Target, a HAD-IA family hydrolase from Uliginosibacterium: MQVLEAGAILFDMDGTLIDSNRCVDRAWRAWCAATGIALEEVARVSHGAPCRQTIAQVAPHLDTDREVSRYEALELWYGDDQAPVAGAGALLEALPAERWTLVTSAAARIAQFRFRQCRLPYPAAPVTAESVRRGKPSPEPFLLGAERLGLSPRDCLVFEDSPAGVQAGLAAGCRVVVVGDLDARQPGVVARIQDYRNLRLDATDPLRITLRTAA

Starting design, a 72-residue minibinder: GVDFDKAFKEFKGTEEDYLERNGPEMKDTFKEILKAAKKHSKEFVRLVEFGFTFNEIADALEAHVALKKEEQ

This is the structural model for those sequences.
């Protein structure tokens, strides 16, 4: 049994709240088929990063704005193959709206689409790709997320599934909970969960939340 | 079906916009893209709802077709 206390949670989306791996993989495969870029080059740099950053890096010879739009359209094209991480919906419904937000490398319209498809409550002021100049692994997205909740990063828990996202959360000064199989053991990584089914929430204090993990 | 026709009405000047980008000689290509988009009406309607232009949808359709050819 582990007990985690915080003022709020900063959630990543892909791989953390929503299992989007299949539709994202298919979107990149289609994009690579159209552009001639090797999927290996994309895979080397894309996990947890904004697609604009990936595209600019692997295809500097192409029109980045056009290719970002094409890739984002492909994510919606294949978007039937995604689902919430188990227990994510129940957790988000139980959390006070002021005690969490979304911090995602995805564009706002991708995030809105995924939340609609997964029937998850969408937060009022999410941090998305458009919100920041530098995406994960830069701390900027999580710093902005904490700021929008009116909290110090030290009072926030980051939930993340990716190396870039864990690095971003730790660099922001947050404690990090890893969701899924990533084996991250750095100081500041305080827990690892497979999904949310075994998390118990106590939010009776209006300014704090307590999460309990089953042993 | 009905959802495709409603979504397509939101594209005032769609053929004009396509031909401005791609040249007036591409009119038959526009018609072929529209026929293919009708075959993928769920995806088309979804993309229109989330603010994608016809040219952006056409780019995505081309990529989907390219992937399908590789999988054959």
């Amino acid at each position: 049994m582990q007990v985690l206390e915080a003022g709020a949670i900063l959630f990543d989306m892909d791989g953390t709240l929503i299992d989007s791996n299949r539709c994202v993989d298919r979107a990149w495969r289609a994009w690579c088929a159209a552009t001639g870029i090797a999927l290996e080059e994309v895979a080397r740099v894309s996990h947890g990063a904004p697609c604009r950053q990936t595209i600019a890096q692997v295809a500097p010879h192409l029109d980045t704005d056009r290719e970002v739009s094409r890739y984002e359209a492909l994510e919606l094209w294949y978007g039937d193959d995604q689902a919430p991480v188990a227990g994510a919906g129940a957790l988000l419904e139980a959390l006070p709206a002021e005690r969490w937000t979304l911090v995602t490398s995805a564009a706002a319209r991708i995030a809105q689409f995924r939340f609609r498809q997964c029937r998850l409550p969408y937060p009022a002021a999410p941090v998305t790709a458009e919100s920041v100049r530098r995406g994960k692994p830069s701390p900027e997205p999580f710093l902005l997320g904490a700021e929008r909740l009116g909290l110090s990063p030290r009072d926030c828990l980051v939930f993340e599934d990716s190396p870039a996202g864990v690095q971003a959360g730790l660099a922001a000064g947050c404690r990090v909970v890893v969701v899924g199989d990533l084996d991250a053991r750095q100081p500041g990584v305080v827990a690892r969960i497979q999904d949310y089914r075994n998390l118990r929430l106590d939010a009776t204090d209006p300014l704090r939340i307590t999460l309990r993990t089953a042993a | 079906g009905v959802d495709f026709d409603k979504a397509f009405k939101e594209f005032k000047g769609t053929e004009e916009d396509y031909l401005e980008r791609n040249g007036p000689e591409m009119k038959d290509t526009f018609k072929e893209i529209l026929k293919a988009a009708k075959k993928h009406s769920k995806e088309f309607v979804r993309l229109v709802e989330f603010g994608f232009t016809f040219n952006e949808i056409a780019d995505a359709l081309e990529a989907h077709v390219a992937l399908k050819k590789e999988e054959q």

The site is mostly helical. Target Ala73, Leu74, Leu76, Trp77 and Phe113 form a nonpolar patch bordered by charged residues, including Arg66, Arg70, Asp80 and Arg109. The binder meets it mainly with helices 3 and 4. All structures and binding effects here are computed, not measured. Each mutant of the binder is built on and compared with the reference, the best design so far.

Is it true that p.Glu70Ala, which shortens a helix 4 residue resting against target Ala33, leaves binding unaffected?

Prediction: Yes, essentially. Binder Ala70 makes no lasting contact, which suggests that this peripheral interaction contributes little.

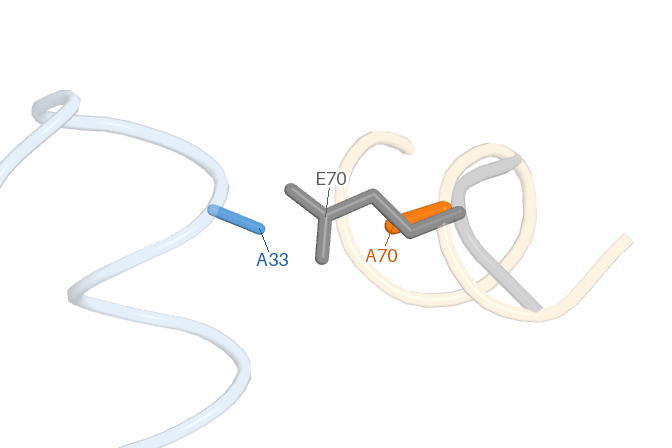
The p.Glu70Ala substitution beside target Ala33, with the old side chain gray, the new one orange and the target blue. Each close-up shows one of several predicted models, with close polar atoms joined by dashes; the discussion ignores those that don't recur across predictions.

What is the expected effect of p.Ala60Lys, at a helix 4 position lying against target Ala73 and Leu74?

Prediction: Much weaker binding. Lysine also reaches target Trp77, but binder Ala63, His64 and Glu70 lose their packing against target Ala30, Tyr78 and Ala33, respectively. A long, charged side chain probably fits poorly in this tight nonpolar space and disturbs the helix's seating.

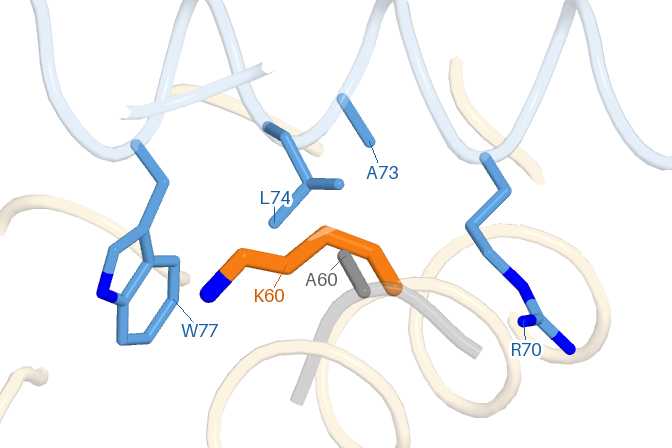
The p.Ala60Lys substitution with target Arg70, Ala73, Leu74 and Trp77.

Binder Phe52, in a loop, touches target Glu72, Ala73, Leu76 and Arg109; binder Ala63 meets target Ala30 and Leu74; binder Glu71 pairs with target Arg26. True or false: combining p.Phe52Ile, p.Ala63Pro and p.Glu71Asp weakens binding?

Prediction: True. Ile52 keeps only target Leu76 and Arg109, Pro63 adds target Ala34, and Asp71 loses the salt bridge. Reduced packing, proline strain in the helix and the lost charge pair could each contribute.

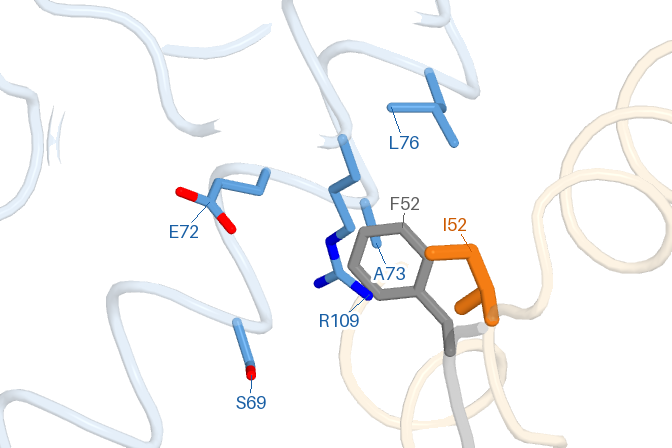
The p.Phe52Ile substitution with target Glu72, Ala73, Leu76 and Arg109.

Would p.Ala60Ile, replacing the alanine against target Ala73 and Leu74, leave binding unchanged?

Prediction: No, binding drops, although isoleucine adds contacts with target Arg70 and Trp77. Because it is uncharged, bulk is the likely problem.

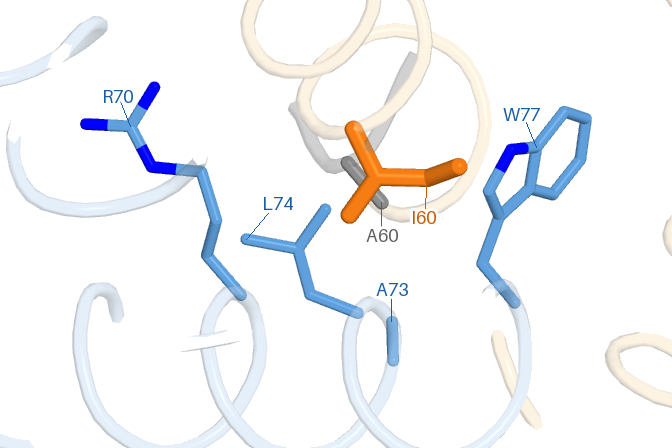
The p.Ala60Ile substitution with target Arg70, Ala73, Leu74 and Trp77.

In brief, what should follow from p.Glu43Gln, which neutralizes a helix 3 residue touching target Trp77?

Prediction: No appreciable effect on binding. Glutamine is similar in shape and keeps the contact, which apparently needs no charge.

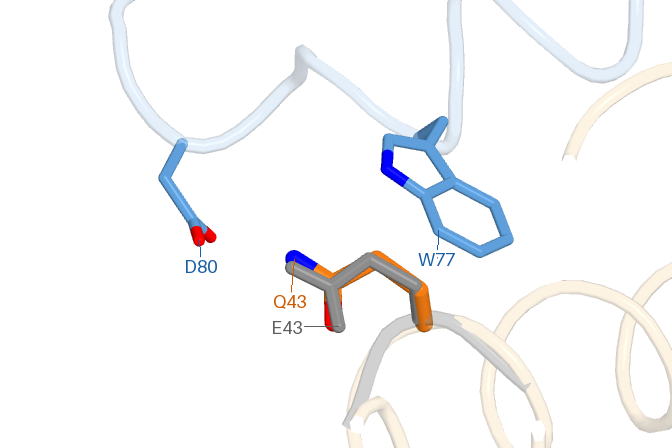
The p.Glu43Gln substitution with target Trp77 and Asp80.

True or false: with p.Ala63Ser, opposite target Ala30 and Leu74, the mutant binds less tightly than the reference?

Prediction: False; binding is roughly equal. Serine preserves the packing and hydrogen-bonds to target Arg70, which also gains a backbone hydrogen bond with binder Asp59. The cost of taking a hydroxyl out of water may offset these gains.

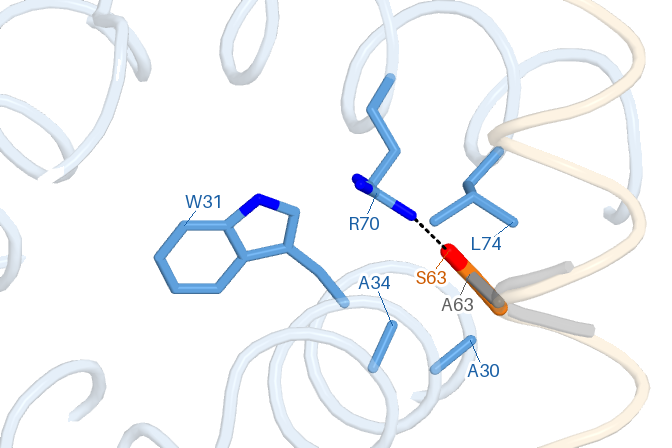
The p.Ala63Ser substitution with target Ala30, Arg70 and Leu74.

Binder Glu62, on helix 4, has no persistent partner on the target. Is it true that p.Glu62Gln makes no difference to binding?

Prediction: No, binding rises, and this mutant becomes the reference. Gln62 forms a hydrogen bond with target Arg70. That bond may help, as may removing a negative charge close to binder Asp59.

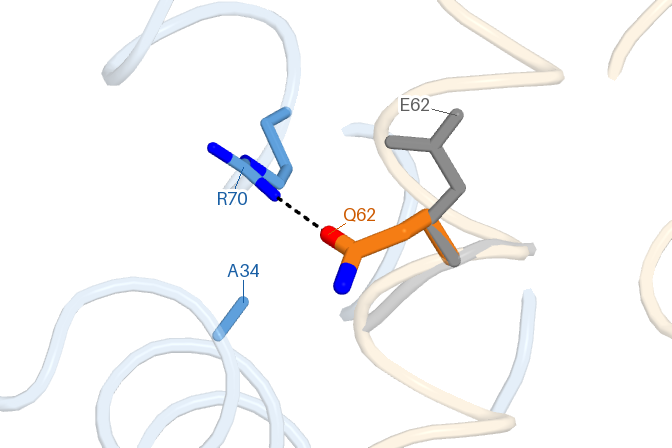
The p.Glu62Gln substitution with target Ala34 and Arg70.

What effect is expected from p.Leu67Phe, where the helix 4 leucine lies against target Arg29 and Ala30?

Prediction: Essentially none. Phenylalanine retains those neighbors and reaches target Tyr78, so this edge seems to accept a larger nonpolar group without rewarding it.

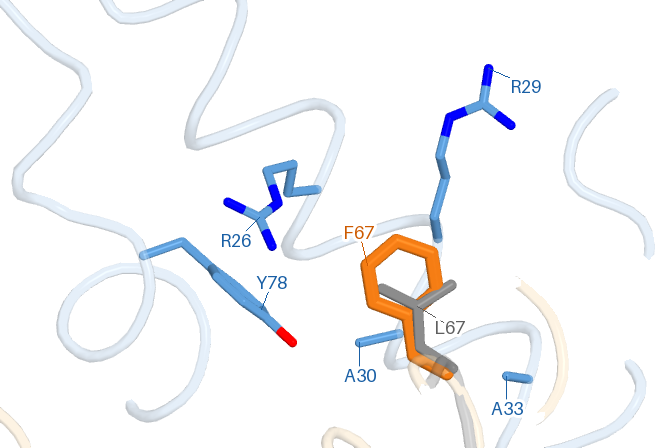
The p.Leu67Phe substitution with target Arg29, Ala30 and Tyr78.

Along binder helix 4, Glu56 hydrogen-bonds to target Ser69, Leu61 leans on target Trp77, and Leu67 meets target Arg29 and Ala30. True or false: p.Glu56Gln, p.Leu61Asn and p.Leu67Gln together loosen binding?

Prediction: True, by a wide margin. Gln56 and Gln67 hold no stable contacts, Asn61 only grazes target Trp77, and the binder shifts on the site. Trading leucines for polar amides plausibly removes hydrophobic support, though no single substitution can be blamed.

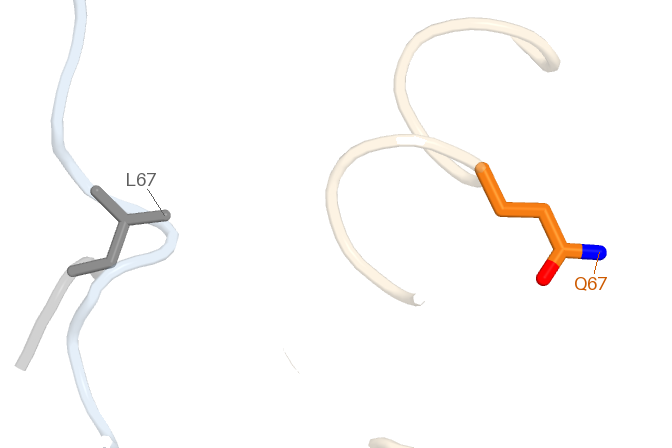
The p.Leu67Gln substitution, with the old binder overlaid on the new pose and no target residue near enough to draw.

Binder Arg46 forms a salt bridge with target Asp80, hydrogen-bonds to the backbone of target Leu76, and lies against that leucine and target Phe113. Binder Phe44 skims target Trp77, while binder Leu61 presses against it. Would p.Phe44Met, p.Arg46Glu and p.Leu61Phe together leave binding unaffected?

Prediction: No, binding falls. Met44 and Phe61 both contact target Trp77, but Glu46 scarcely reaches the target, and binder Phe50 loses its backbone hydrogen bond with target Arg109. Charge reversal near target Asp80 is a likely cause, but is not tested alone.

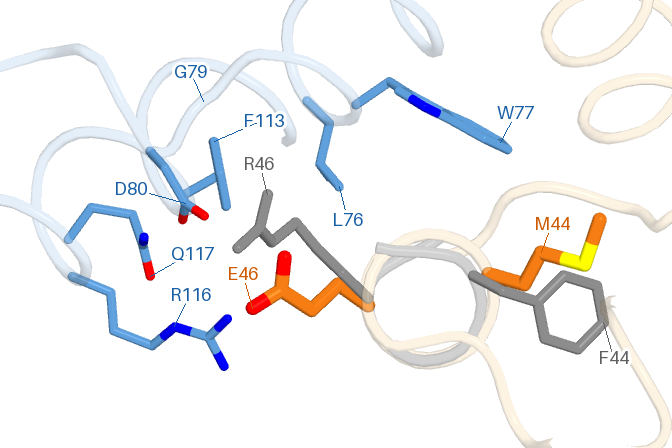
The p.Arg46Glu and p.Phe44Met substitutions with target Leu76, Trp77, Asp80 and Phe113.

Binder Phe50, on helix 3, contacts target Leu76, Phe113 and Arg116, and its backbone bonds to target Arg109. How is p.Phe50Leu expected to affect binding?

Prediction: Binding diminishes. Leucine keeps the backbone bond and target Leu76 but loses Phe113 and Arg116, and the salt bridge from binder Glu49 to that arginine disappears. An aromatic ring probably spans this surface better.

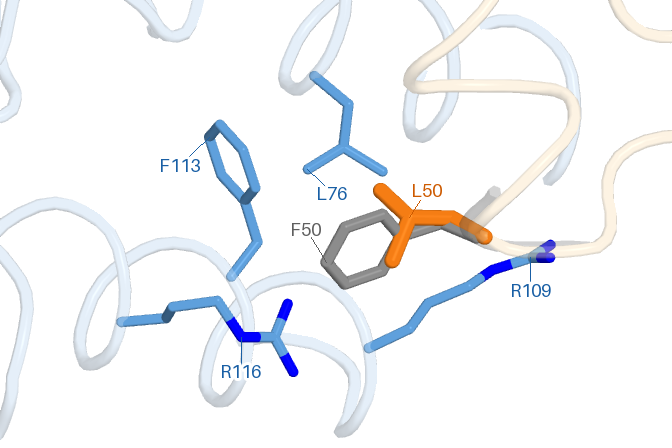
The p.Phe50Leu substitution with target Leu76, Arg109, Phe113 and Arg116.

True or false: p.Ala60Glu, at the position facing target Ala73 and Leu74, gives weaker binding than the reference?

Prediction: True. Glutamate reaches target Trp77, but binder Phe50, Asp59 and Ala63 lose interactions with target Arg109, Arg70 and Ala30, respectively. Positive, nonpolar and negative replacements all do worse here, pointing to size as the shared difficulty.

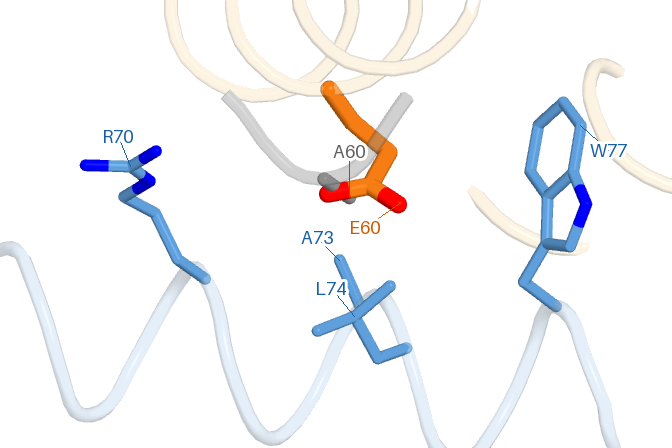
The p.Ala60Glu substitution with target Arg70, Ala73, Leu74 and Trp77.

Binder Ala37 just brushes target Trp77; binder Glu43 touches that ring and sits near the like charge of target Asp80; binder Phe50 covers target Leu76, Phe113 and Arg116. Is binding unaffected by p.Ala37Ile, p.Glu43Gln and p.Phe50Tyr combined?

Prediction: No, binding rises, making this mutant the reference. Ile37 remains marginal, Gln43 gains a hydrogen bond to target Asp80, and Tyr50 keeps target Leu76, Phe113 and the backbone bond to Arg109, though not Arg116. Binder Lys42 loses its salt bridge to target Asp80. Relief of repulsion may help, but p.Glu43Gln alone has little predicted effect on the starting design, so the credit stays with the combination.

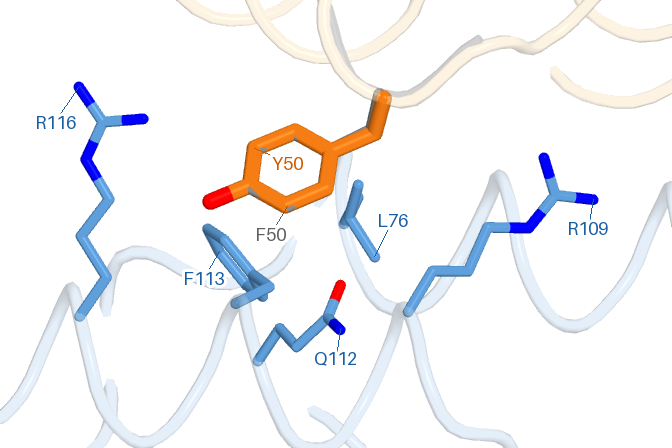
The p.Phe50Tyr substitution with target Leu76, Arg109, Phe113 and Arg116.

What is the likely result of p.Ala36Val, at a helix 2 position that hardly reaches target Trp77?

Prediction: Binding stays about level. Valine settles against the tryptophan, and binder Asn22 gains a hydrogen bond to target Arg66. Losses may balance this, including binder His64's packing with target Trp77 and binder Gln43's bond to target Asp80.

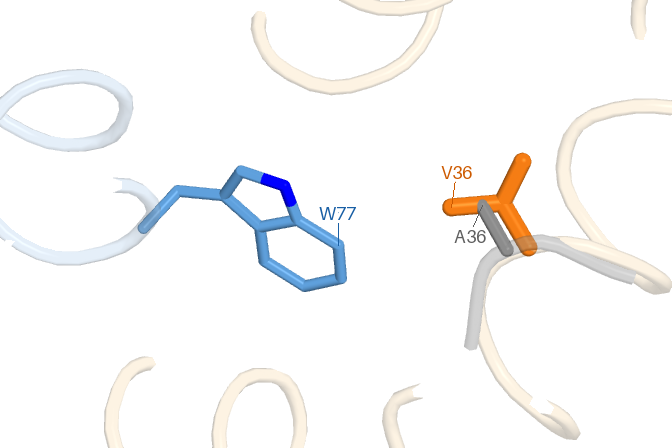
The p.Ala36Val substitution with target Trp77.

Binder Phe44 lightly touches target Trp77, binder Leu47 nestles among target Ala73, Leu76 and Trp77, and binder Tyr50 engages target Leu76, Arg109 and Phe113. True or false: a mutant with p.Phe44Ile, p.Leu47Arg and p.Tyr50Gly binds less tightly than the reference?

Prediction: True, far less tightly. Ile44 contacts target Trp77, and Arg47 bonds to target Asp80 and the Leu76 backbone while giving up Ala73 and Trp77. Binder Arg46 loses its hold on target Leu76, and Gly50 makes almost no contact. The new interactions probably cannot replace the central nonpolar packing, although the substitutions' effects are not separable.

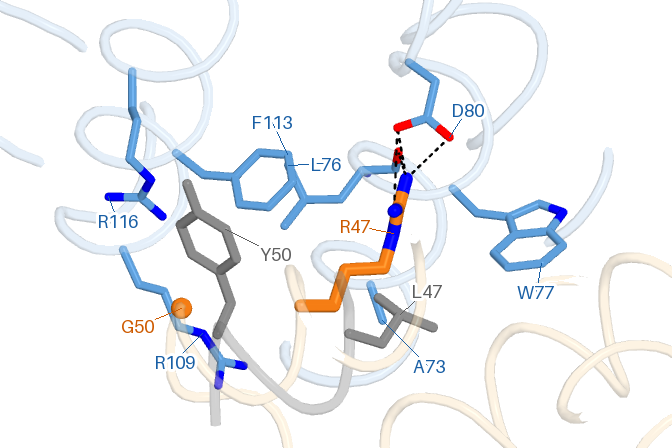
The p.Leu47Arg and p.Tyr50Gly substitutions with target Ala73, Leu76, Trp77, Asp80 and Phe113.

The best design overall carries p.Ala37Ile, p.Glu43Gln, p.Phe50Tyr and p.Glu62Gln. Its interface is modelled with confidence, and it is predicted to bind far better than the starting design.

Final sequence: GVDFDKAFKEFKGTEEDYLERNGPEMKDTFKEILKAIKKHSKQFVRLVEYGFTFNEIADALQAHVALKKEEQ

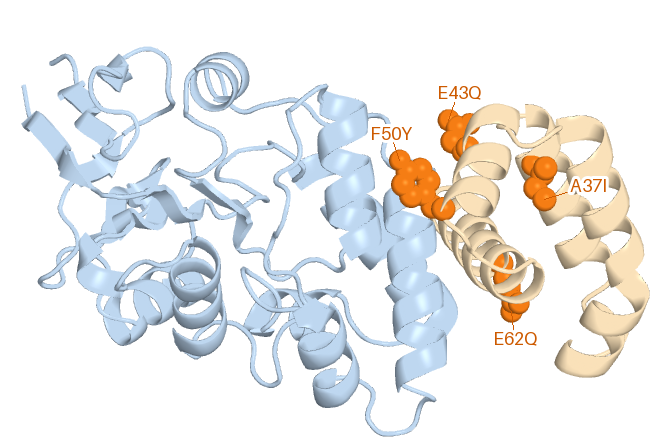
The final complex, with the target pale blue, the binder pale orange and side chains that differ from the start as orange spheres.

Against this target, the predictions favor nonpolar cover over Ala73, Leu74, Leu76, Trp77 and Phe113. The clearest preferences in the binder are a small residue at 60 and an aromatic ring at 50. Combined mutants also suggest keeping hydrophobic Leu47, Phe52 and Leu61, with Arg46 facing target Asp80. At the rim, neutral glutamine is favored at binder position 62, although its bond to target Arg70 does not persist in the final model; binder Ile37, Gln43 and Tyr50 are favored as a set. Binder positions 36, 63, 67 and 70 tolerate the single substitutions tried. The predictions argue against bulk at 60, loss of the ring at 50 and, less directly, an acid at 46 or polar replacements for the interface leucines.